Recognition of a strand edge on a RusA-like resolvase

The surface covered by this minibinder lay on a RusA-like resolvase and comprised the edge of the target's first strand, the adjoining sheet face, and a helix end with its following loop. The 88-residue binder paired its first strand with that edge, laid its third helix across the sheet, and rested its first helix against the loop.

Target sequence: MIVMQKFVVPGEPVSKARHRVGRRNGRIVTYSDPKMVAAEKAVAAAYRKAAVPGPPLDVPVMLLARFYCETRRRKDLDNLLKLVSDALNGVAYVDDAQVEKIAAEVHRGDPNPRSEVWVIPLADPEPNAEEAAAA

Starting binder: QIAIIRRDFGDGILVLVLAKKDGKFYARVVSKSEAAAILKRGSVNLKEYKFLTDPDDVSLVKTIFNDRGKVMKLESRLRELMDRLANQ

Predicted structure:
Amino acid sequence: MIVMQKFVVPGEPVSKARHRVGRRNGRIVTYSDPKMVAAEKAVAAAYRKAAVPGPPLDVPVMLLARFYCETRRRKDLDNLLKLVSDALNGVAYVDDAQVEKIAAEVHRGDPNPRSEVWVIPLADPEPNAEEAAAA
Amino acid sequence: QIAIIRRDFGDGILVLVLAKKDGKFYARVVSKSEAAAILKRGSVNLKEYKFLTDPDDVSLVKTIFNDRGKVMKLESRLRELMDRLANQ
Repeated sequence: MIVMQKFVVPGEPVSKARHRVGRRNGRIVTYSDPKMVAAEKAVAAAYRKAAVPGPPLDVPVMLLARFYCETRRRKDLDNLLKLVSDALNGVAYVDDAQVEKIAAEVHRGDPNPRSEVWVIPLADPEPNAEEAAAA
Repeated sequence: QIAIIRRDFGDGILVLVLAKKDGKFYARVVSKSEAAAILKRGSVNLKEYKFLTDPDDVSLVKTIFNDRGKVMKLESRLRELMDRLANQ
């Protein structure tokens, strides 16, 4: 059985920078960006609202994404993907190491900013058994 | 073999379920709750499904079963099929 799930995250796609460093009161700190935290929650919420109920996938998966940015400013596609992939960890799949194939596009200057995402299992329990069993 | 493709265009939660049996292809649009039941049960009653005979529809669904990564490129065609099935 193959389950292919698409969901849509409304709003301007958000990038995840891995090593964020800043200063507070004259010291160097690593901190969570509230915008990134909110964006990850929005991805997970959009998935849960849209997804057919079930446990997180525990097989290899493919992640497909189209990012529609209203800004024409350059956002790195890999950082956009990182936010989505991290947000789905423990949600769509058990571990993001399961993401073995990725394809993505970014579109700029779109009046309807959003992220369109597919989560697709790369394996099923018996991919050809149903065809053979019918004989 | 059952493929479940979900439509999410902000207007509701409808699920396109694709089935293959004996070289024949079938489709049905179902609710999210029925899709969940199908996943738990692992089977469908094909008598409730539309038997696909239009060559373009057969080619589309055959491609999805053979190459899952094409689903994003073929989304417009899947949406059109889903809309036709939902509006019967």

All structures and effects on binding were computed predictions, not laboratory measurements. Each trial altered the reference, the best binder so far, and changes were carried forward only where stated.

Trial 1 changed alanine 35 to leucine and glutamate 75 to lysine. Ala35, in the first helix, had touched target Val52; Glu75, in the third, had lain against target Trp118 and formed a salt bridge with Lys6. The changes were expected to lower affinity sharply. The binder could no longer be placed reliably, perhaps because leucine crowded the loop or lysine repelled target Lys6.

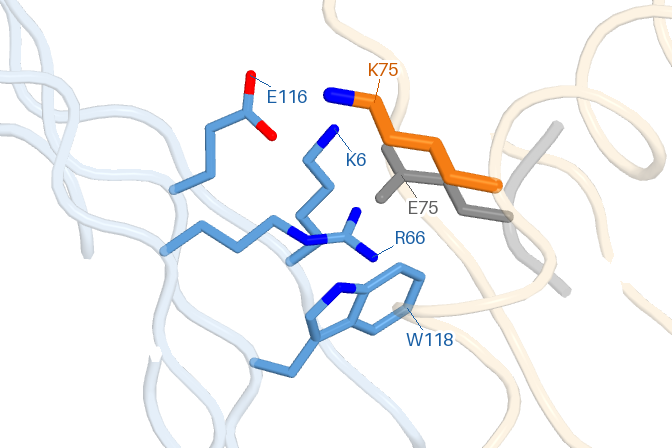
Glutamate 75 to lysine, overlaid on the earlier pose, with the old side chain gray, the new orange, and target Lys6, Glu116 and Trp118 blue. The close-ups each come from a single predicted structure, whose polar contacts are dashed; only those that persist from model to model count as bonds in the text.

Trial 2 changed isoleucine 13 to valine and phenylalanine 65 to methionine. Loop residue Ile13 had grazed target Lys49, while Phe65, in the second helix, had no lasting contact. With both changes, the modelled complex was about as stable as before. Val13 met target Ala50 and Met65 stayed unengaged, suggesting peripheral roles.

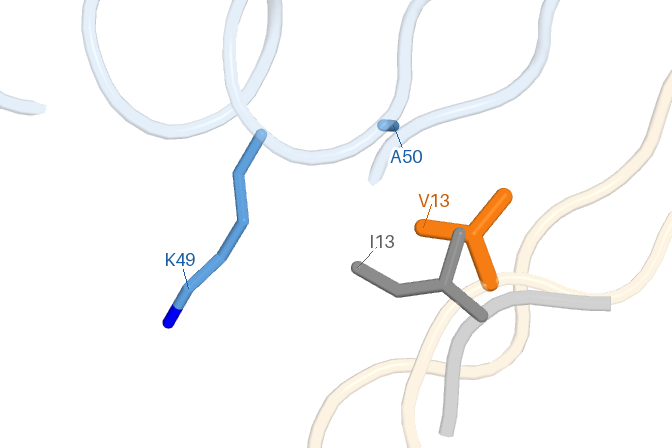
Isoleucine 13 to valine, beside target Lys49 and Ala50.

Trial 3 changed glutamine 1 to leucine and arginine 6 to alanine. Terminal Gln1 had brushed target Ile2 and Glu131; Arg6, in the pairing strand, had hydrogen-bonded to the backbones of target Met4 and Ala50. Predicted affinity improved, and this became the reference. Leu1 found no steady partner, while Ala6 gave up target Ala50 and bonded backbone to backbone with Met4 and Lys6. The extended pairing may have helped, although neither change was tested alone.

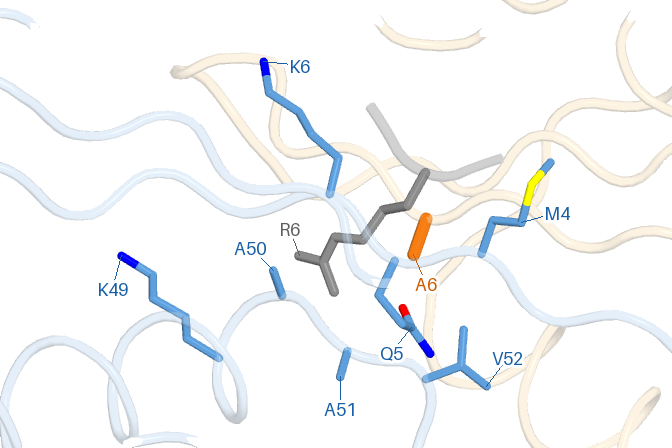
Arginine 6 to alanine, near target Met4, Lys6 and Ala50.

Trial 4 changed alanine 35 to isoleucine, opposite target Val52, and glutamate 75 to serine, opposite target Lys6 and Trp118. Computed binding was severely impaired, and no dependable arrangement emerged. Serine could not supply the salt bridge, and branched isoleucine may have been too bulky; either could have been responsible.

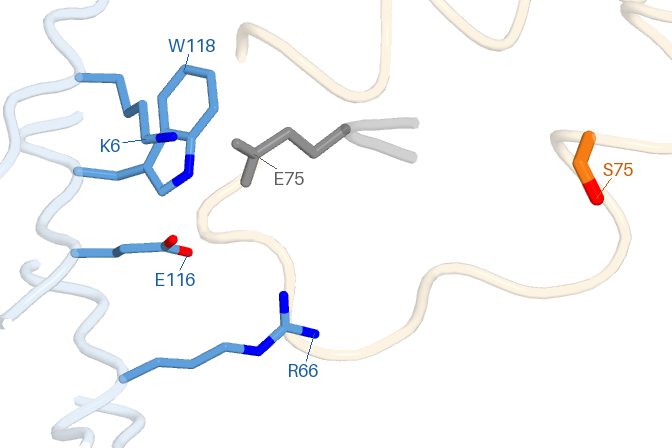
Glutamate 75 to serine, overlaid on the earlier pose near target Lys6 and Trp118.

Trial 5 changed arginine 68 to tyrosine in the third helix. Arg68 had covered target Ile2, Met4 and Ile120, bonded to the Pro121 backbone and formed a salt bridge with Asp124. The change was expected to leave affinity essentially intact. Tyr68 kept the nonpolar contacts without the polar ones, suggesting that covering this hydrophobic patch mattered more than charge.

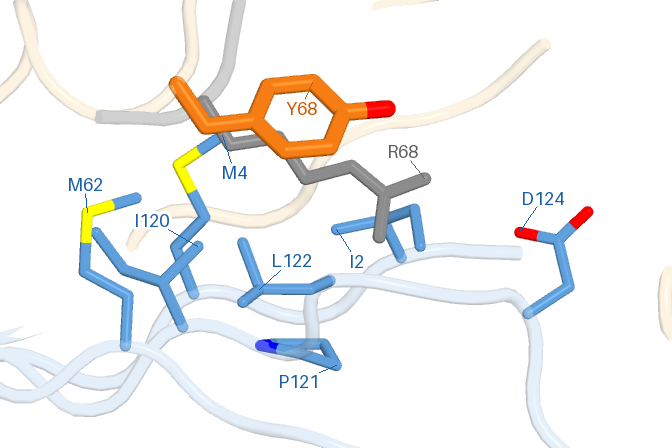
Arginine 68 to tyrosine, near target Ile2, Met4, Ile120 and Asp124.

Trial 6 changed lysine 32 to glutamate and alanine 35 to leucine, both in the first helix. Lys32 had touched target Pro53 and bonded to the backbone of Arg48, Lys49 and Ala51; Ala35 had met target Val52. The complex was predicted to be far less stable, with its geometry uncertain. Glutamate could not donate hydrogen bonds to the carbonyls at the target's helix end, a plausible cause alongside crowding by leucine.

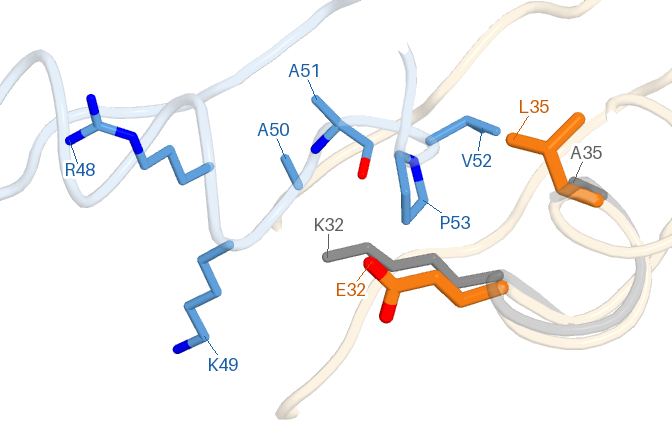
Lysine 32 to glutamate and alanine 35 to leucine, overlaid on the earlier pose beside target Arg48 through Pro53.

Trial 7 changed aspartate 8 to asparagine in the pairing strand, where Asp8 had only skimmed target Lys6. Modelled affinity improved, and the change entered the reference. Asn8 lay against target Phe7 and Val8 and bonded to the Val8 backbone. The benefit may have come as much from shedding a negative charge as from these contacts.

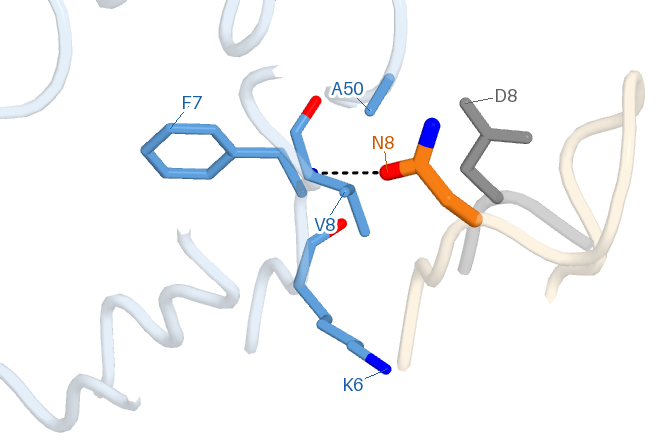
Aspartate 8 to asparagine, beside target Lys6, Phe7 and Val8.

Trial 8 changed aspartate 22 to glycine, lysine 32 to glutamine and arginine 68 to alanine. Loop residue Asp22 had no steady partner, Lys32 had held the target's helix end, and Arg68 had covered its hydrophobic patch. Predicted binding was impaired. Gln32 still bonded to the target backbone but lost packing against Val52 and Pro53, while Ala68 reached only target Met4. Thinner packing at either site probably contributed.

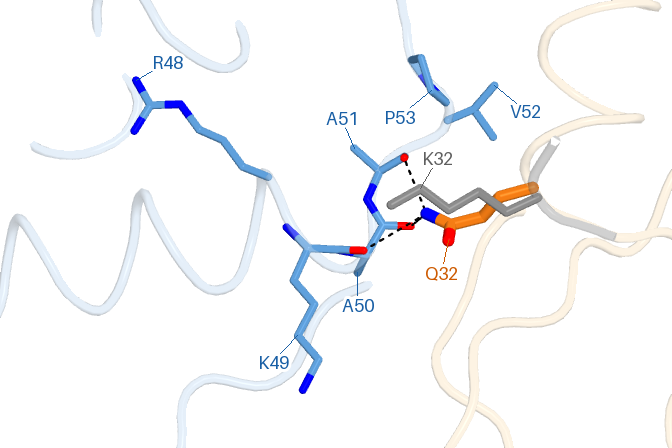
Lysine 32 to glutamine, beside target Arg48 through Pro53.

Trial 9 changed asparagine 8, which had engaged target Phe7 and Val8, to tryptophan. This was expected to leave affinity roughly unchanged. Trp8 lost those contacts and merely grazed target Lys49, suggesting that asparagine's earlier advantage lay mainly in being uncharged.

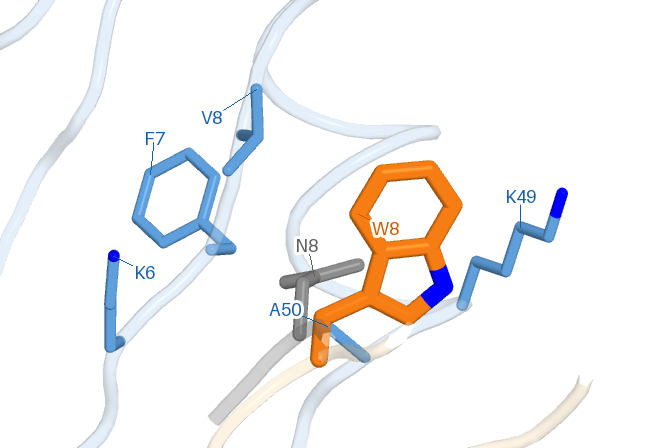
Asparagine 8 to tryptophan, near target Phe7, Val8 and Lys49.

Trial 10 changed alanine 6 to glutamate, aspartate 22 to asparagine and glycine 42 to methionine. Ala6 had paired with target Met4 and Lys6; in the binder's loops, Asp22 had been unengaged and Gly42 had brushed target Met1. With these changes the modelled complex was much less stable, and the binder's position was unresolved. Burying a charge at the strand junction may have been costly, but the other changes could not be excluded.

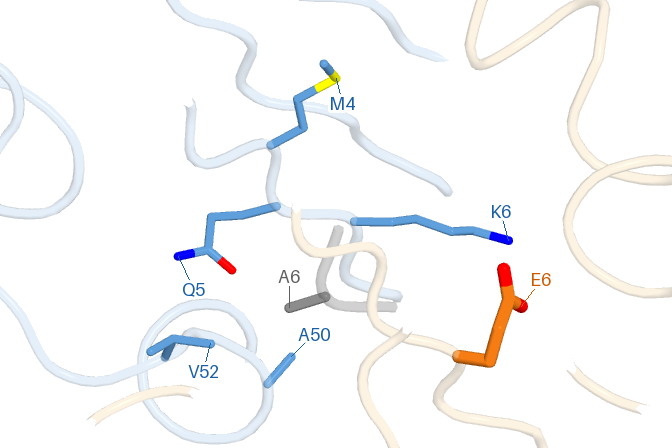
Alanine 6 to glutamate, overlaid on the earlier pose near target Met4, Gln5 and Lys6.

Trial 11 changed isoleucine 4 to phenylalanine and glutamate 75 to asparagine. Strand residue Ile4 had touched target Met1 and Val3 and paired with Ile2 and Met4; Glu75 had engaged target Lys6 and Trp118. Computed affinity worsened greatly. Phe4 retained its predecessor's contacts, whereas Asn75 kept only target Trp118, making the lost salt bridge the likelier cause.

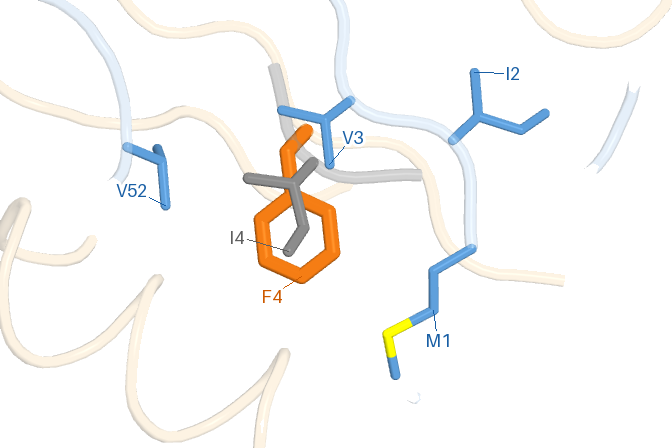
Isoleucine 4 to phenylalanine, near target Met1, Ile2 and Val3.

Trial 12 changed lysine 32 to proline and methionine 72 to aspartate. Lys32 had bonded to the target's helix end, and Met72, in the third helix, had rested on target Leu64, Arg66 and Trp118. Predicted binding was strongly impaired. The binder shifted, Pro32 lost hold of the target, and Asp72 made only a salt bridge with target Arg66. That pairing apparently could not replace the lost hydrogen bonds and nonpolar packing.

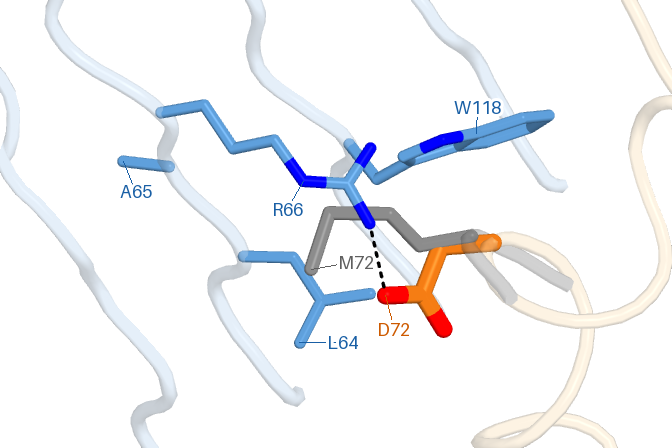
Methionine 72 to aspartate, near target Leu64, Arg66 and Trp118.

Trial 13 changed isoleucine 4 to leucine, against target Met1 and Val3, and arginine 68 to asparagine, over the hydrophobic patch. The pair was expected to lower affinity. Leu4 preserved the strand contacts, but Asn68 touched only target Met4. Like alanine, it was probably too short to span the patch.

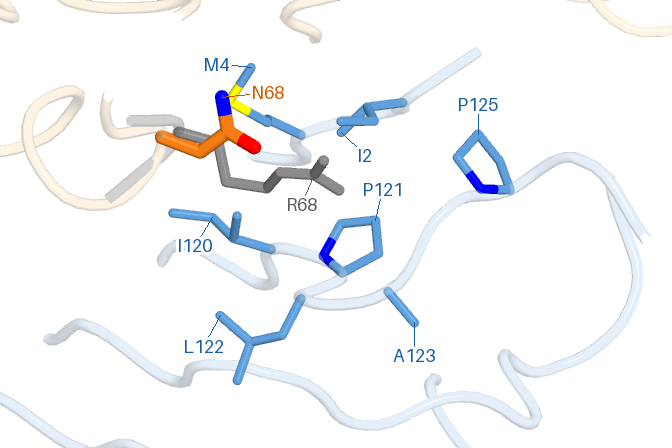
Arginine 68 to asparagine, near target Ile2, Met4 and Ile120.

Trial 14 changed isoleucine 5 to leucine and alanine 36 to arginine. Strand residue Ile5 had touched target Trp118, and Ala36, in the first helix, target Pro53. The resulting complex was predicted to be less stable. Both replacements kept those partners, and although binder Arg7 lost touch with target Lys6, the contacts offered no clear explanation.

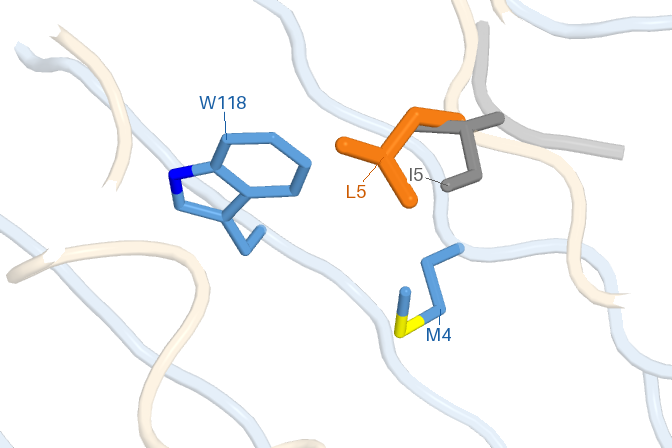
Isoleucine 5 to leucine, beside target Met4 and Trp118.

Trial 15 changed arginine 7 to isoleucine and arginine 77 to lysine. Strand residue Arg7 had lain against the similarly charged target Lys6; Arg77, in the third helix, had no lasting contact. Predicted affinity improved, and both changes joined the reference. Ile7 nestled against target Lys6 and Trp118, binder Asn8 gained a backbone bond to that lysine, and Lys77 remained unengaged. Exchanging repulsion for hydrophobic contact was the likely benefit.

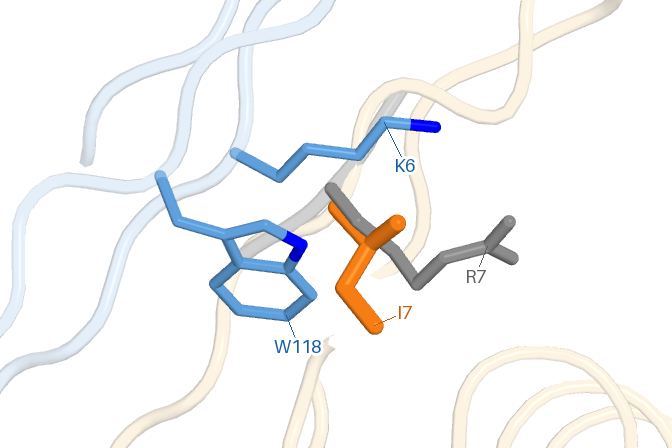
Arginine 7 to isoleucine, beside target Lys6 and Trp118.

Trial 16 changed leucine 1 to serine, isoleucine 13 to glycine and leucine 39 to asparagine. Leu1 had skimmed target Ile2 and Asp124, Ile13 had touched target Lys49 and Ala50, and Leu39, in the first helix, had met target Met1 and Val3. Computed binding was improved, and this became the reference. Asn39 kept the same partners, while Ser1 and Gly13 had none. The strand pairing slid by two residues, so that binder Ala6 now paired with target Ile2 and Met4. This register may have fitted better, though no single change could be credited.

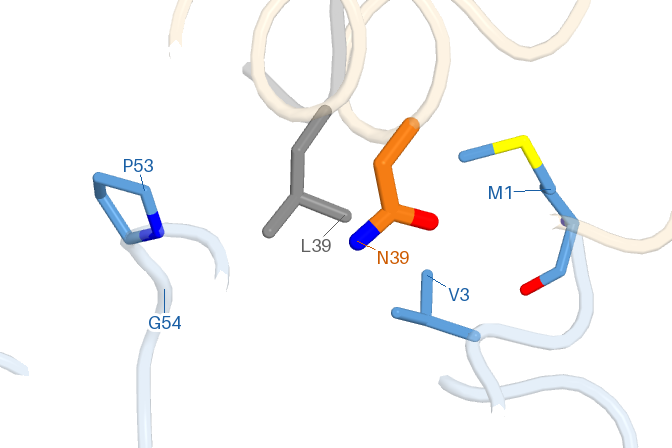
Leucine 39 to asparagine, near target Met1, Val3 and Pro53.

The design from trial 16 was the best overall, with predicted binding far better than at the start. It carried Ser1, Ala6, Ile7, Asn8, Gly13, Asn39 and Lys77.

Final binder: SIAIIAINFGDGGLVLVLAKKDGKFYARVVSKSEAAAINKRGSVNLKEYKFLTDPDDVSLVKTIFNDRGKVMKLESKLRELMDRLANQ

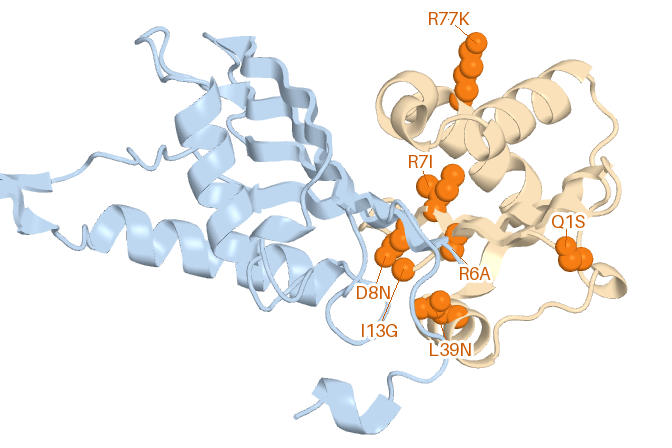
The final complex, with the target pale blue, the binder pale orange, and side chains differing from the start as orange spheres.

The predictions favored a binder strand, spanning positions 4 to 8, that paired with the target's edge, with a small residue at 6, a hydrophobic one at 7 and an uncharged one at 8. Over the sheet they favored a long or aromatic side chain at 68 to cover target Ile2, Met4 and Ile120, methionine at 72 against target Leu64 and Trp118, and glutamate at 75 opposite target Lys6. At the helix end and loop they favored lysine at 32 and alanines at 35 and 36. The features to avoid, all inferred from combined changes, were bulk at 35 or 36, a short side chain at 68, an acidic residue at 6, 32 or 72, proline at 32, and loss of the negative charge at 75.